Target, a STAS domain-containing protein from the Bacteroidota/Chlorobiota group: MMVSHQNAKAASIQLGTNVLGGADAVEFSTLVRELGDKGVTTLVIDMSNVQIMNSSGLGMLVASLSTMRKFGGTVKFAAVPEKVQTLLTMTHLNSVFQMYPTTQEALDSQ

Starting binder, a nanobody (VHH): QVQLVESGGGLVQPGRSLRLSCAASGYTGELLYVAWYRQAPGKQRELVASIFLDENTYYADSVKGRFTISRDNGKNTVYLQMNSLKPEDTAVYYCNVIQLDYWGQGTQVTVSS

Structure prediction before any mutation:
Amino acid sequence: MMVSHQNAKAASIQLGTNVLGGADAVEFSTLVRELGDKGVTTLVIDMSNVQIMNSSGLGMLVASLSTMRKFGGTVKFAAVPEKVQTLLTMTHLNSVFQMYPTTQEALDSQ
Amino acid sequence: QVQLVESGGGLVQPGRSLRLSCAASGYTGELLYVAWYRQAPGKQRELVASIFLDENTYYADSVKGRFTISRDNGKNTVYLQMNSLKPEDTAVYYCNVIQLDYWGQGTQVTVSS
């Protein structure tokens, strides 16, 4: 996972190829909380490298929204692969998360 | 160990109401996204209603205005209030908690005249 700051209030996390939960979910949740503690209120999840995601992986992304909302912020998705878009539609989480073609577009949308 | 139990199904006449419960035990975290699905004989499982953080709810068009999803924050329990039941609502109802990647056993709802 790679973190990039746009400014004090906006950051992005680029996910790896396999998003399956487990130990990665613990690392990810720690990172999201640290960003919130530093004042980040717009978090963009960059999925350009994602090849595989299951329900546990999607669940950790759902948890990131819960965490960011506790800091008064939100989570946006960028570069969502078609398989992940299908998963979001099947669960109707596509109505919960704003999605953008690129990370920069998601960051600029505020 | 995590256990997810649906309850509250039964046989009722059209126009009556039932309240389904989905209780999670052995899980100490917050239930962030919970969905009710149903599957009628010979049909695919379909999403009926879902609730995210008590704020964002979704209802299938076939149940909108009749069904209400809610949760009890203190009990790790999600409810589906089903009013004005129709024979077309006959199905096994399942709850799913996405962060657990878990399905319950289901509870049968039968609506017949």

The site is mostly helical. The target's Leu58, Val62, Leu65, Leu93 and Val96 form a hydrophobic patch, bordered by Ser55, Arg69, Thr91 and a loop residue, His92. All structures and binding effects here are computed, with none measured. Numbering runs sequentially along each chain rather than by an antibody scheme. Every swap is in the binder, and each step is compared with the running best.

## Step 1: Two asparagines

Binder Tyr33 (CDR1) lies against target Thr91 and Leu93, hydrogen bonding to the Thr91 backbone. Binder Phe52 (CDR2) covers target Val62, Leu65 and Val96. What does Y33N/F52N do?

Result: The pair is expected to hurt, and no reliable pose emerges. Small polar amides probably cover this hydrophobic surface poorly.

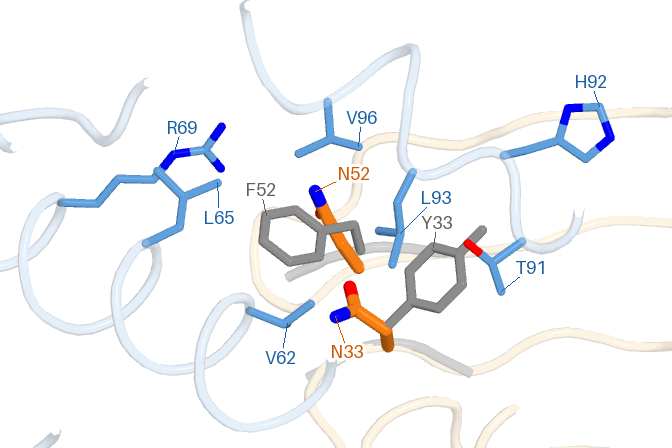
Y33N/F52N overlaid on the earlier pose, with old side chains gray, new ones orange, and target residues, including Val62, Thr91 and Leu93, blue. Throughout, dashed lines are the polar contacts of just the one model drawn; the text counts only contacts that most of the models share.

## Step 2: Positions 52 and 55

Binder Phe52 sits on the patch, while its CDR2 neighbor Glu55 has no lasting target contact. How does F52W/E55Q fare?

Result: It ranks lower, and its placement is uncertain. Tryptophan may be too bulky here, though the lost charge could also matter.

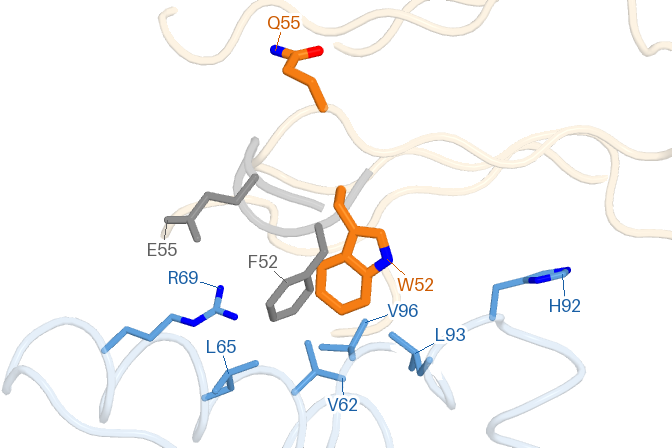
F52W/E55Q near target Val62, Leu65 and Arg69.

## Step 3: Positions 33 and 98

Binder Tyr33 bonds to target Thr91, and binder Ile98 (CDR3) touches target Leu58. What about Y33W/I98L?

Result: The ranking is essentially unchanged, so neither swap is kept. Trp33 preserves tyrosine's contacts, plausibly because it also combines a ring with a hydrogen-bond donor. Leu98 adds target Ser55 and Gly59.

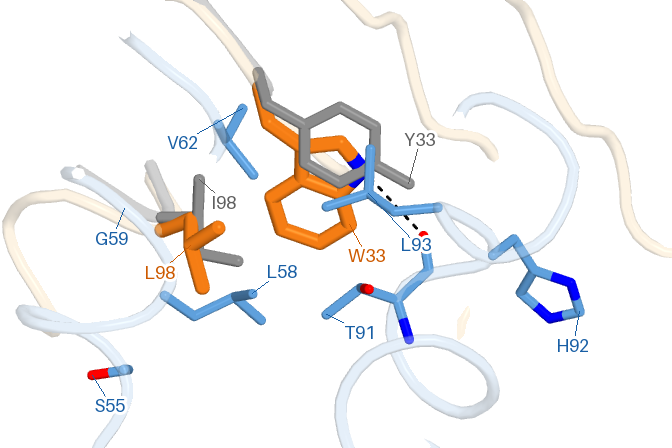
Y33W/I98L beside target Leu58, Thr91 and Leu93.

## Step 4: Positions 56 and 98

In the running best, binder Asn56 (CDR2) has no steady partner, and Ile98 meets target Leu58. What comes of N56W/I98L?

Result: This is computed to be favorable and becomes the running best. Trp56 spreads over target Leu65, Arg69 and Val96, while Leu98 again reaches Ser55, Leu58 and Gly59. The broad ring probably helps by covering more hydrophobic surface, although neither swap is tested alone.

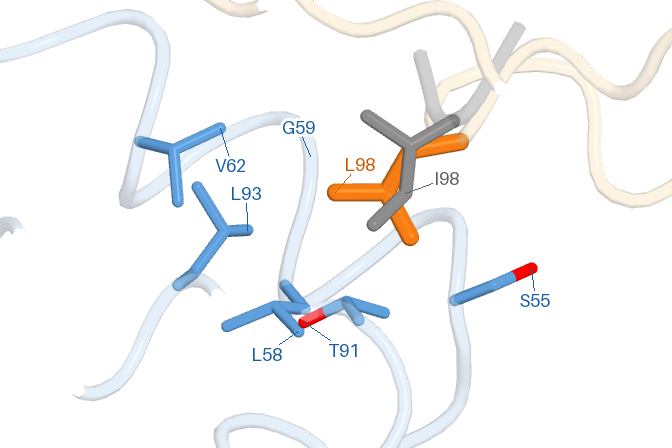
I98L among target Ser55, Leu58 and Gly59.

## Step 5: Positions 58 and 100

Binder Tyr58 (CDR2) rests on target His92, and binder Leu100 (CDR3) grazes target Ser56. Where does Y58N/L100M land?

Result: It ranks far lower, with no dependable pose. Losing the ring against His92 is one plausible cause.

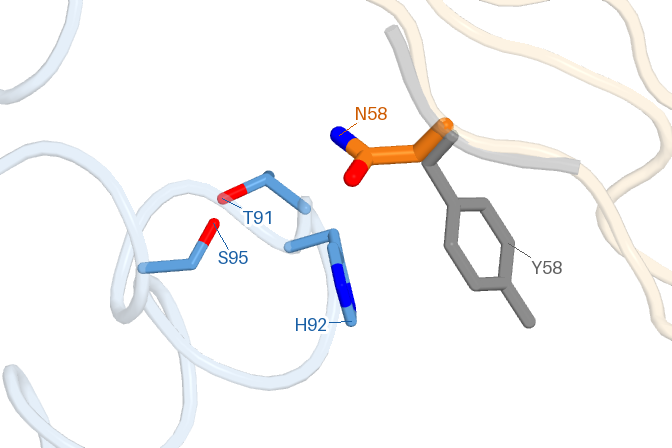
Y58N overlaid on the earlier pose near target His92.

## Step 6: A pair in CDR1

Binder Leu32 touches target Ala63, and Tyr33 meets Thr91 and Leu93. What follows from L32A/Y33Q?

Result: The swaps are expected to hurt badly, and the binder cannot be placed with confidence. Both remove nonpolar surface that CDR1 probably needs.

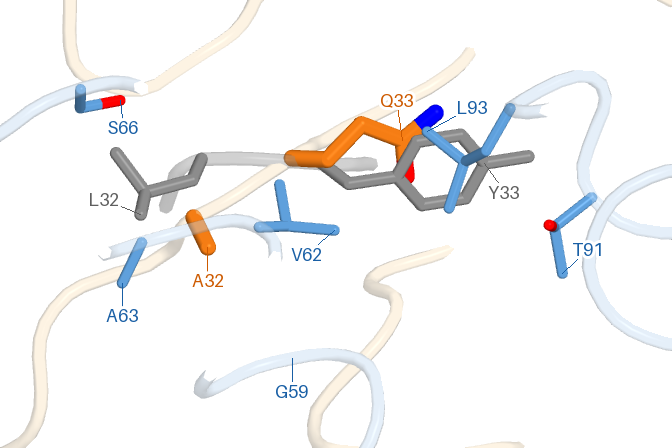
L32A/Y33Q near target Ala63, Thr91 and Leu93.

## Step 7: Shorter side chains in CDR2

Binder Phe52 now contacts target Val62, Leu65, Leu93 and Val96, and binder Glu55 forms a salt bridge with target Arg69. What does F52V/E55D bring?

Result: The design ranks higher, and both swaps carry forward. Val52 retains only Leu93, and Asp55 keeps the salt bridge. The contacts do not explain the gain, though smaller neighbors might suit Trp56.

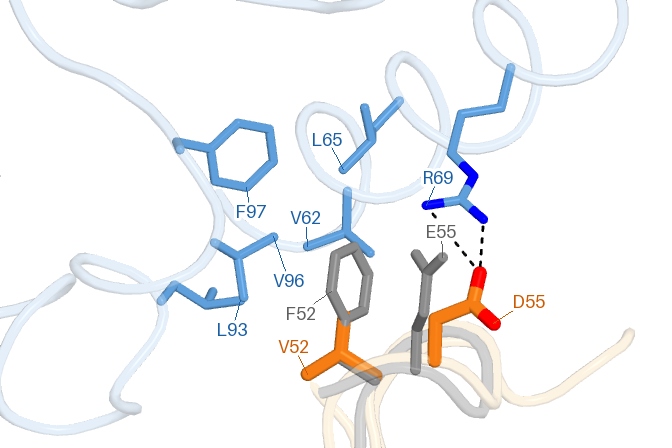
F52V/E55D beside target Arg69, Leu93 and Val96.

## Step 8: Serine and tryptophan

Binder Tyr33 bonds to target Thr91. Binder Leu98 lies along target Ser55, Leu58 and Gly59, with a backbone bond to Ser56. How does Y33S/L98W compare?

Result: It is computed to be strongly unfavorable. Ser33 only brushes target Gly59 and Val62. Trp98 takes up Thr91 and Leu93, but apparently cannot replace tyrosine and its hydrogen bond.

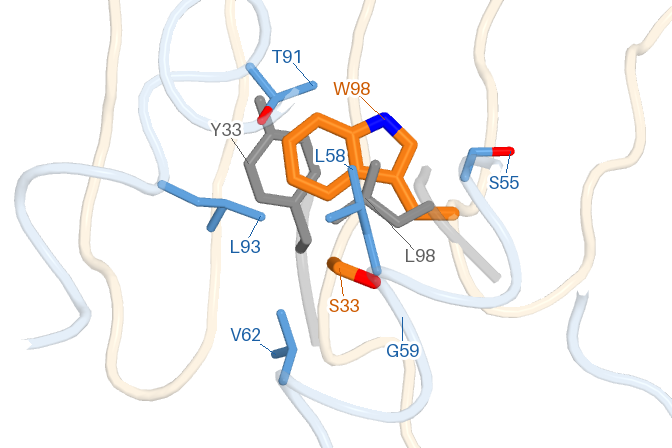
Y33S/L98W around target Leu58, Thr91 and Leu93.

## Step 9: Positions 54 and 99

Binder Asp54 (CDR2) makes no stable contact, and Gln99 (CDR3) skims target Ser56. What happens with D54E/Q99D?

Result: The pair is expected to help and joins the running best. Glu54 remains without a partner, but Asp99 and the binder's Leu100 backbone hydrogen bond to target Ser55. Leu98 trades Ser55 for Thr91 and Leu93. A carboxylate suits a serine hydroxyl, so Asp99 may be anchoring CDR3.

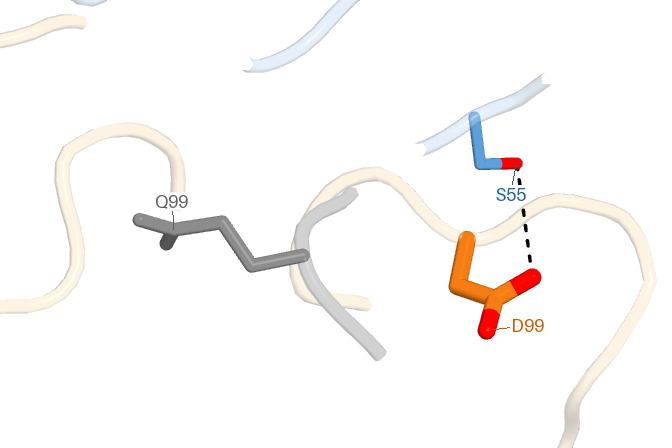
Q99D at target Ser55, with the old binder overlaid on the new pose.

## Step 10: Phenylalanine and valine

Binder Tyr33 bonds to the target's Thr91 backbone, and Leu98 sits among target Leu58, Thr91 and Leu93. What is the effect of Y33F/L98V?

Result: The design ranks much lower. The pose shifts, moving Phe33 to target Leu58 and Leu87, and Val98 to Met90 and Thr91. Binder framework residue Tyr37 loses its bond to the Met90 backbone. The missing hydroxyl and shorter valine may both loosen the fit.

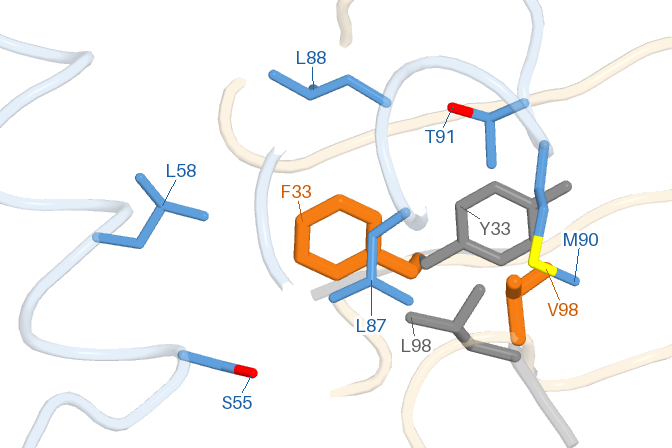
Y33F/L98V near target Leu58, Leu87 and Met90, with the old binder overlaid on the new pose.

## Step 11: A pair in CDR3

Binder Leu98 contacts target Leu58, Thr91 and Leu93. Binder Leu100 rests on target Met90 and Thr91, its backbone bonded to Ser55. How does L98F/L100K do?

Result: This is computed to be unfavorable. Phe98 spreads from target Ser55 to Val62 and Leu93, but Lys100 hardly meets Ser55 and Tyr37 loses its bond. Charged lysine likely suits leucine's nonpolar spot poorly.

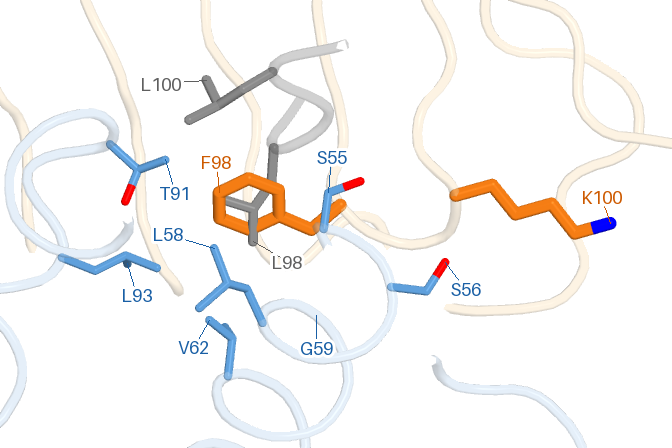
L98F/L100K near target Ser55, Leu58 and Val62.

## Step 12: Positions 56 and 101

Binder Trp56 covers target Leu65, Arg69 and Val96, while Asp101 (CDR3) now has no regular contact. What does W56F/D101G do?

Result: The ranking holds about level, and the running best stays. Phe56 keeps only Val96, and Gly101 grazes target Ser55. A smaller ring may suffice, unless glycine offsets a loss.

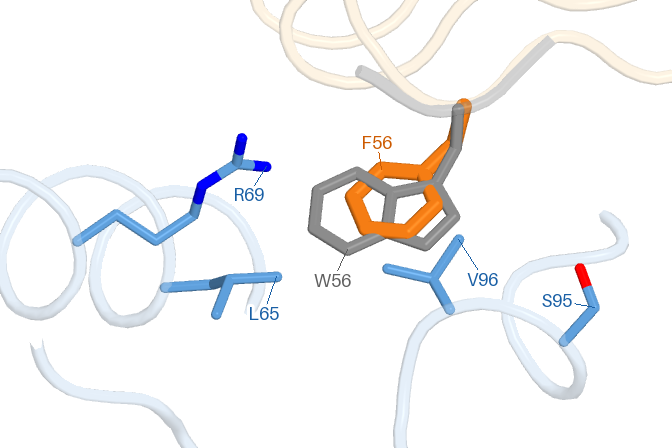
W56F beside target Leu65, Arg69 and Val96.

## Step 13: The CDR3 leucines

Binder Leu98 and Leu100 flank target Thr91, reaching Leu58 and Met90 respectively. What about L98N/L100F?

Result: These swaps are expected to hurt. Asn98 merely brushes target Gly59, while Phe100 moves onto Leu58, Thr91 and Leu93, and Tyr37 loses its bond. One ring seemingly cannot do the work of both leucines.

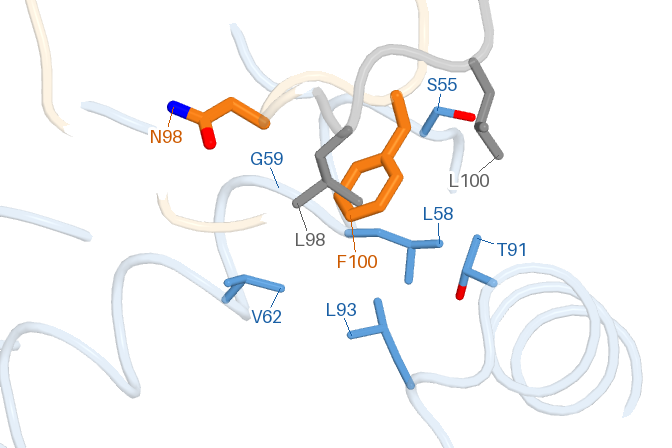
L98N/L100F near target Leu58, Gly59 and Leu93, with the old binder overlaid on the new pose.

## Step 14: Two arginines

Binder Tyr33 meets target Thr91 and Leu93, and Trp56 meets Leu65, Arg69 and Val96. Where does Y33R/W56R rank?

Result: It ranks far lower, with a shifted pose. Arg33 keeps tyrosine's contacts, but Arg56 only skims target Ser95. Lost hydrophobic cover and repulsion from Arg69 are plausible causes.

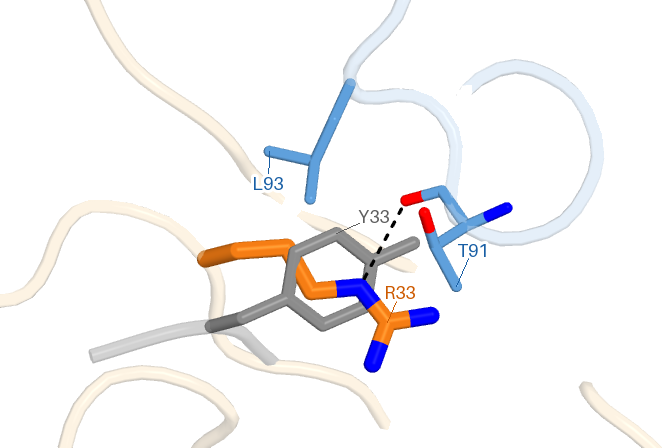
Y33R beside target Thr91 and Leu93.

## Step 15: Positions 58 and 99

Binder Tyr58 leans on target His92, and Asp99 bonds to target Ser55. What follows from Y58K/D99S?

Result: The change is computed to be very unfavorable. Lys58 still reaches His92, but both Ser99 and the Leu100 backbone lack their former bonds to Ser55. CDR3 probably loses its anchor, and the missing ring may add to the cost.

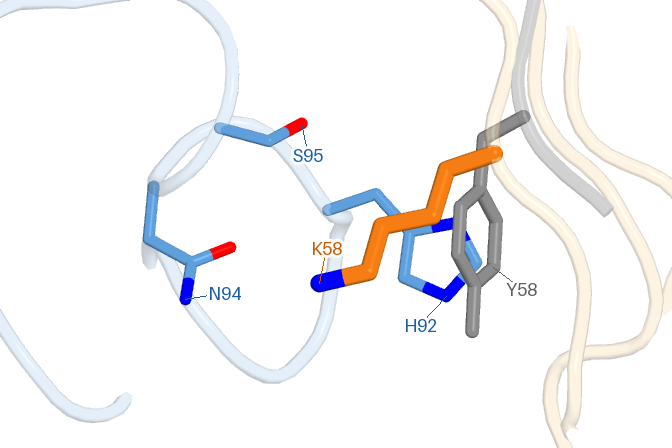
Y58K near target His92, Asn94 and Ser95.

## Step 16: Positions 32 and 55

Binder Leu32 touches target Val62 and Ala63, and Asp55 pairs with Arg69. How does L32W/D55E fare?

Result: It is expected to hurt considerably. Trp32 bonds to target Ser55 and reaches Leu58 and Leu93, while Glu55 keeps the salt bridge and bonds to Ser66. However, binder Val52 leaves Val96, and Leu53 leaves Leu65 and Ser66. The bulky ring may pry CDR2 away.

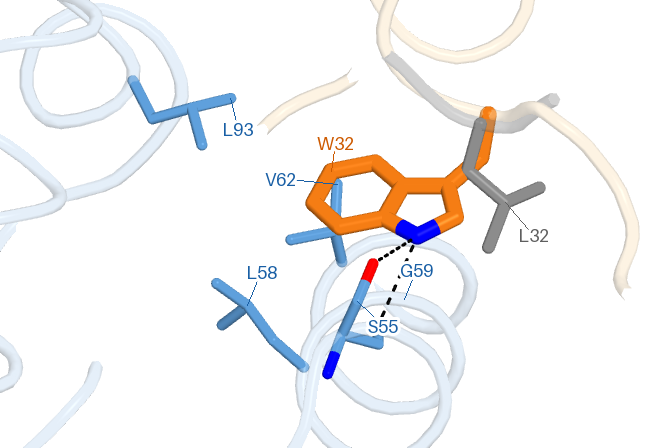
L32W near target Ser55, Leu58 and Val62, with the old binder overlaid on the new pose.

## Step 17: Positions 53 and 98

Binder Leu53 (CDR2) lies on target Leu65 and Ser66, and Leu98 on Leu58, Thr91 and Leu93. What does L53H/L98W bring?

Result: It ranks much lower and yields no trustworthy pose. Histidine's polarity or tryptophan's bulk could be responsible.

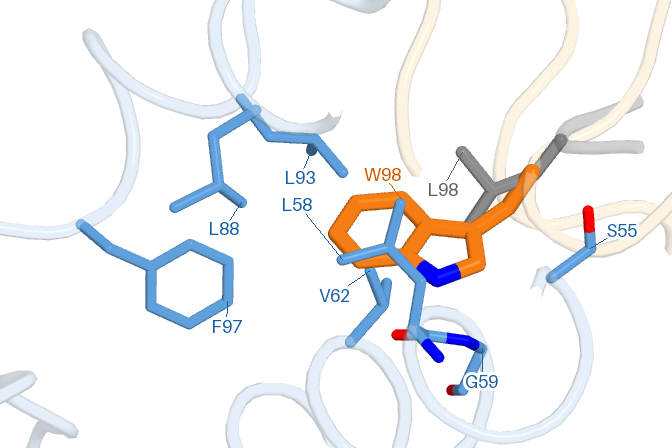
L98W overlaid on the earlier pose near target Leu58, Val62 and Leu93.

## What the predictions favor

The overall best comes from step 9 and carries F52V/D54E/E55D/N56W/I98L/Q99D. It ranks far above the start, with a confidently predicted interface.

Final binder: QVQLVESGGGLVQPGRSLRLSCAASGYTGELLYVAWYRQAPGKQRELVASIVLEDWTYYADSVKGRFTISRDNGKNTVYLQMNSLKPEDTAVYYCNVLDLDYWGQGTQVTVSS

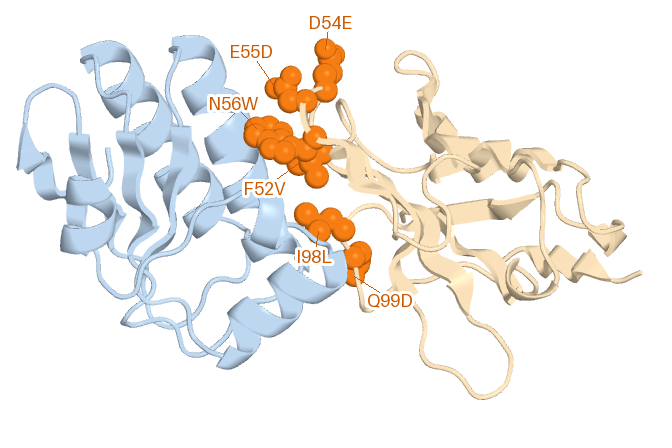
The final complex, with the target pale blue, the binder pale orange, and side chains changed from the start as orange spheres.

Because swaps come in pairs, preferences at single positions are inferences. The predictions favor moderate nonpolar side chains over the target's hydrophobic patch: leucine at binder positions 32, 53, 98 and 100, and valine at 52. Position 33 suits an aromatic that can hydrogen bond to the target's Thr91 backbone, while binder Tyr37 bonds to the Met90 backbone. Rings also suit binder position 56, near target Val96, and position 58, against His92.

At the edges, the predictions favor aspartate at binder 55 for target Arg69 and at binder 99 for target Ser55. They weigh against small polar or positively charged replacements for the aromatics and leucines, and against tryptophan at 32, 52 or 98, where extra bulk may displace other contacts.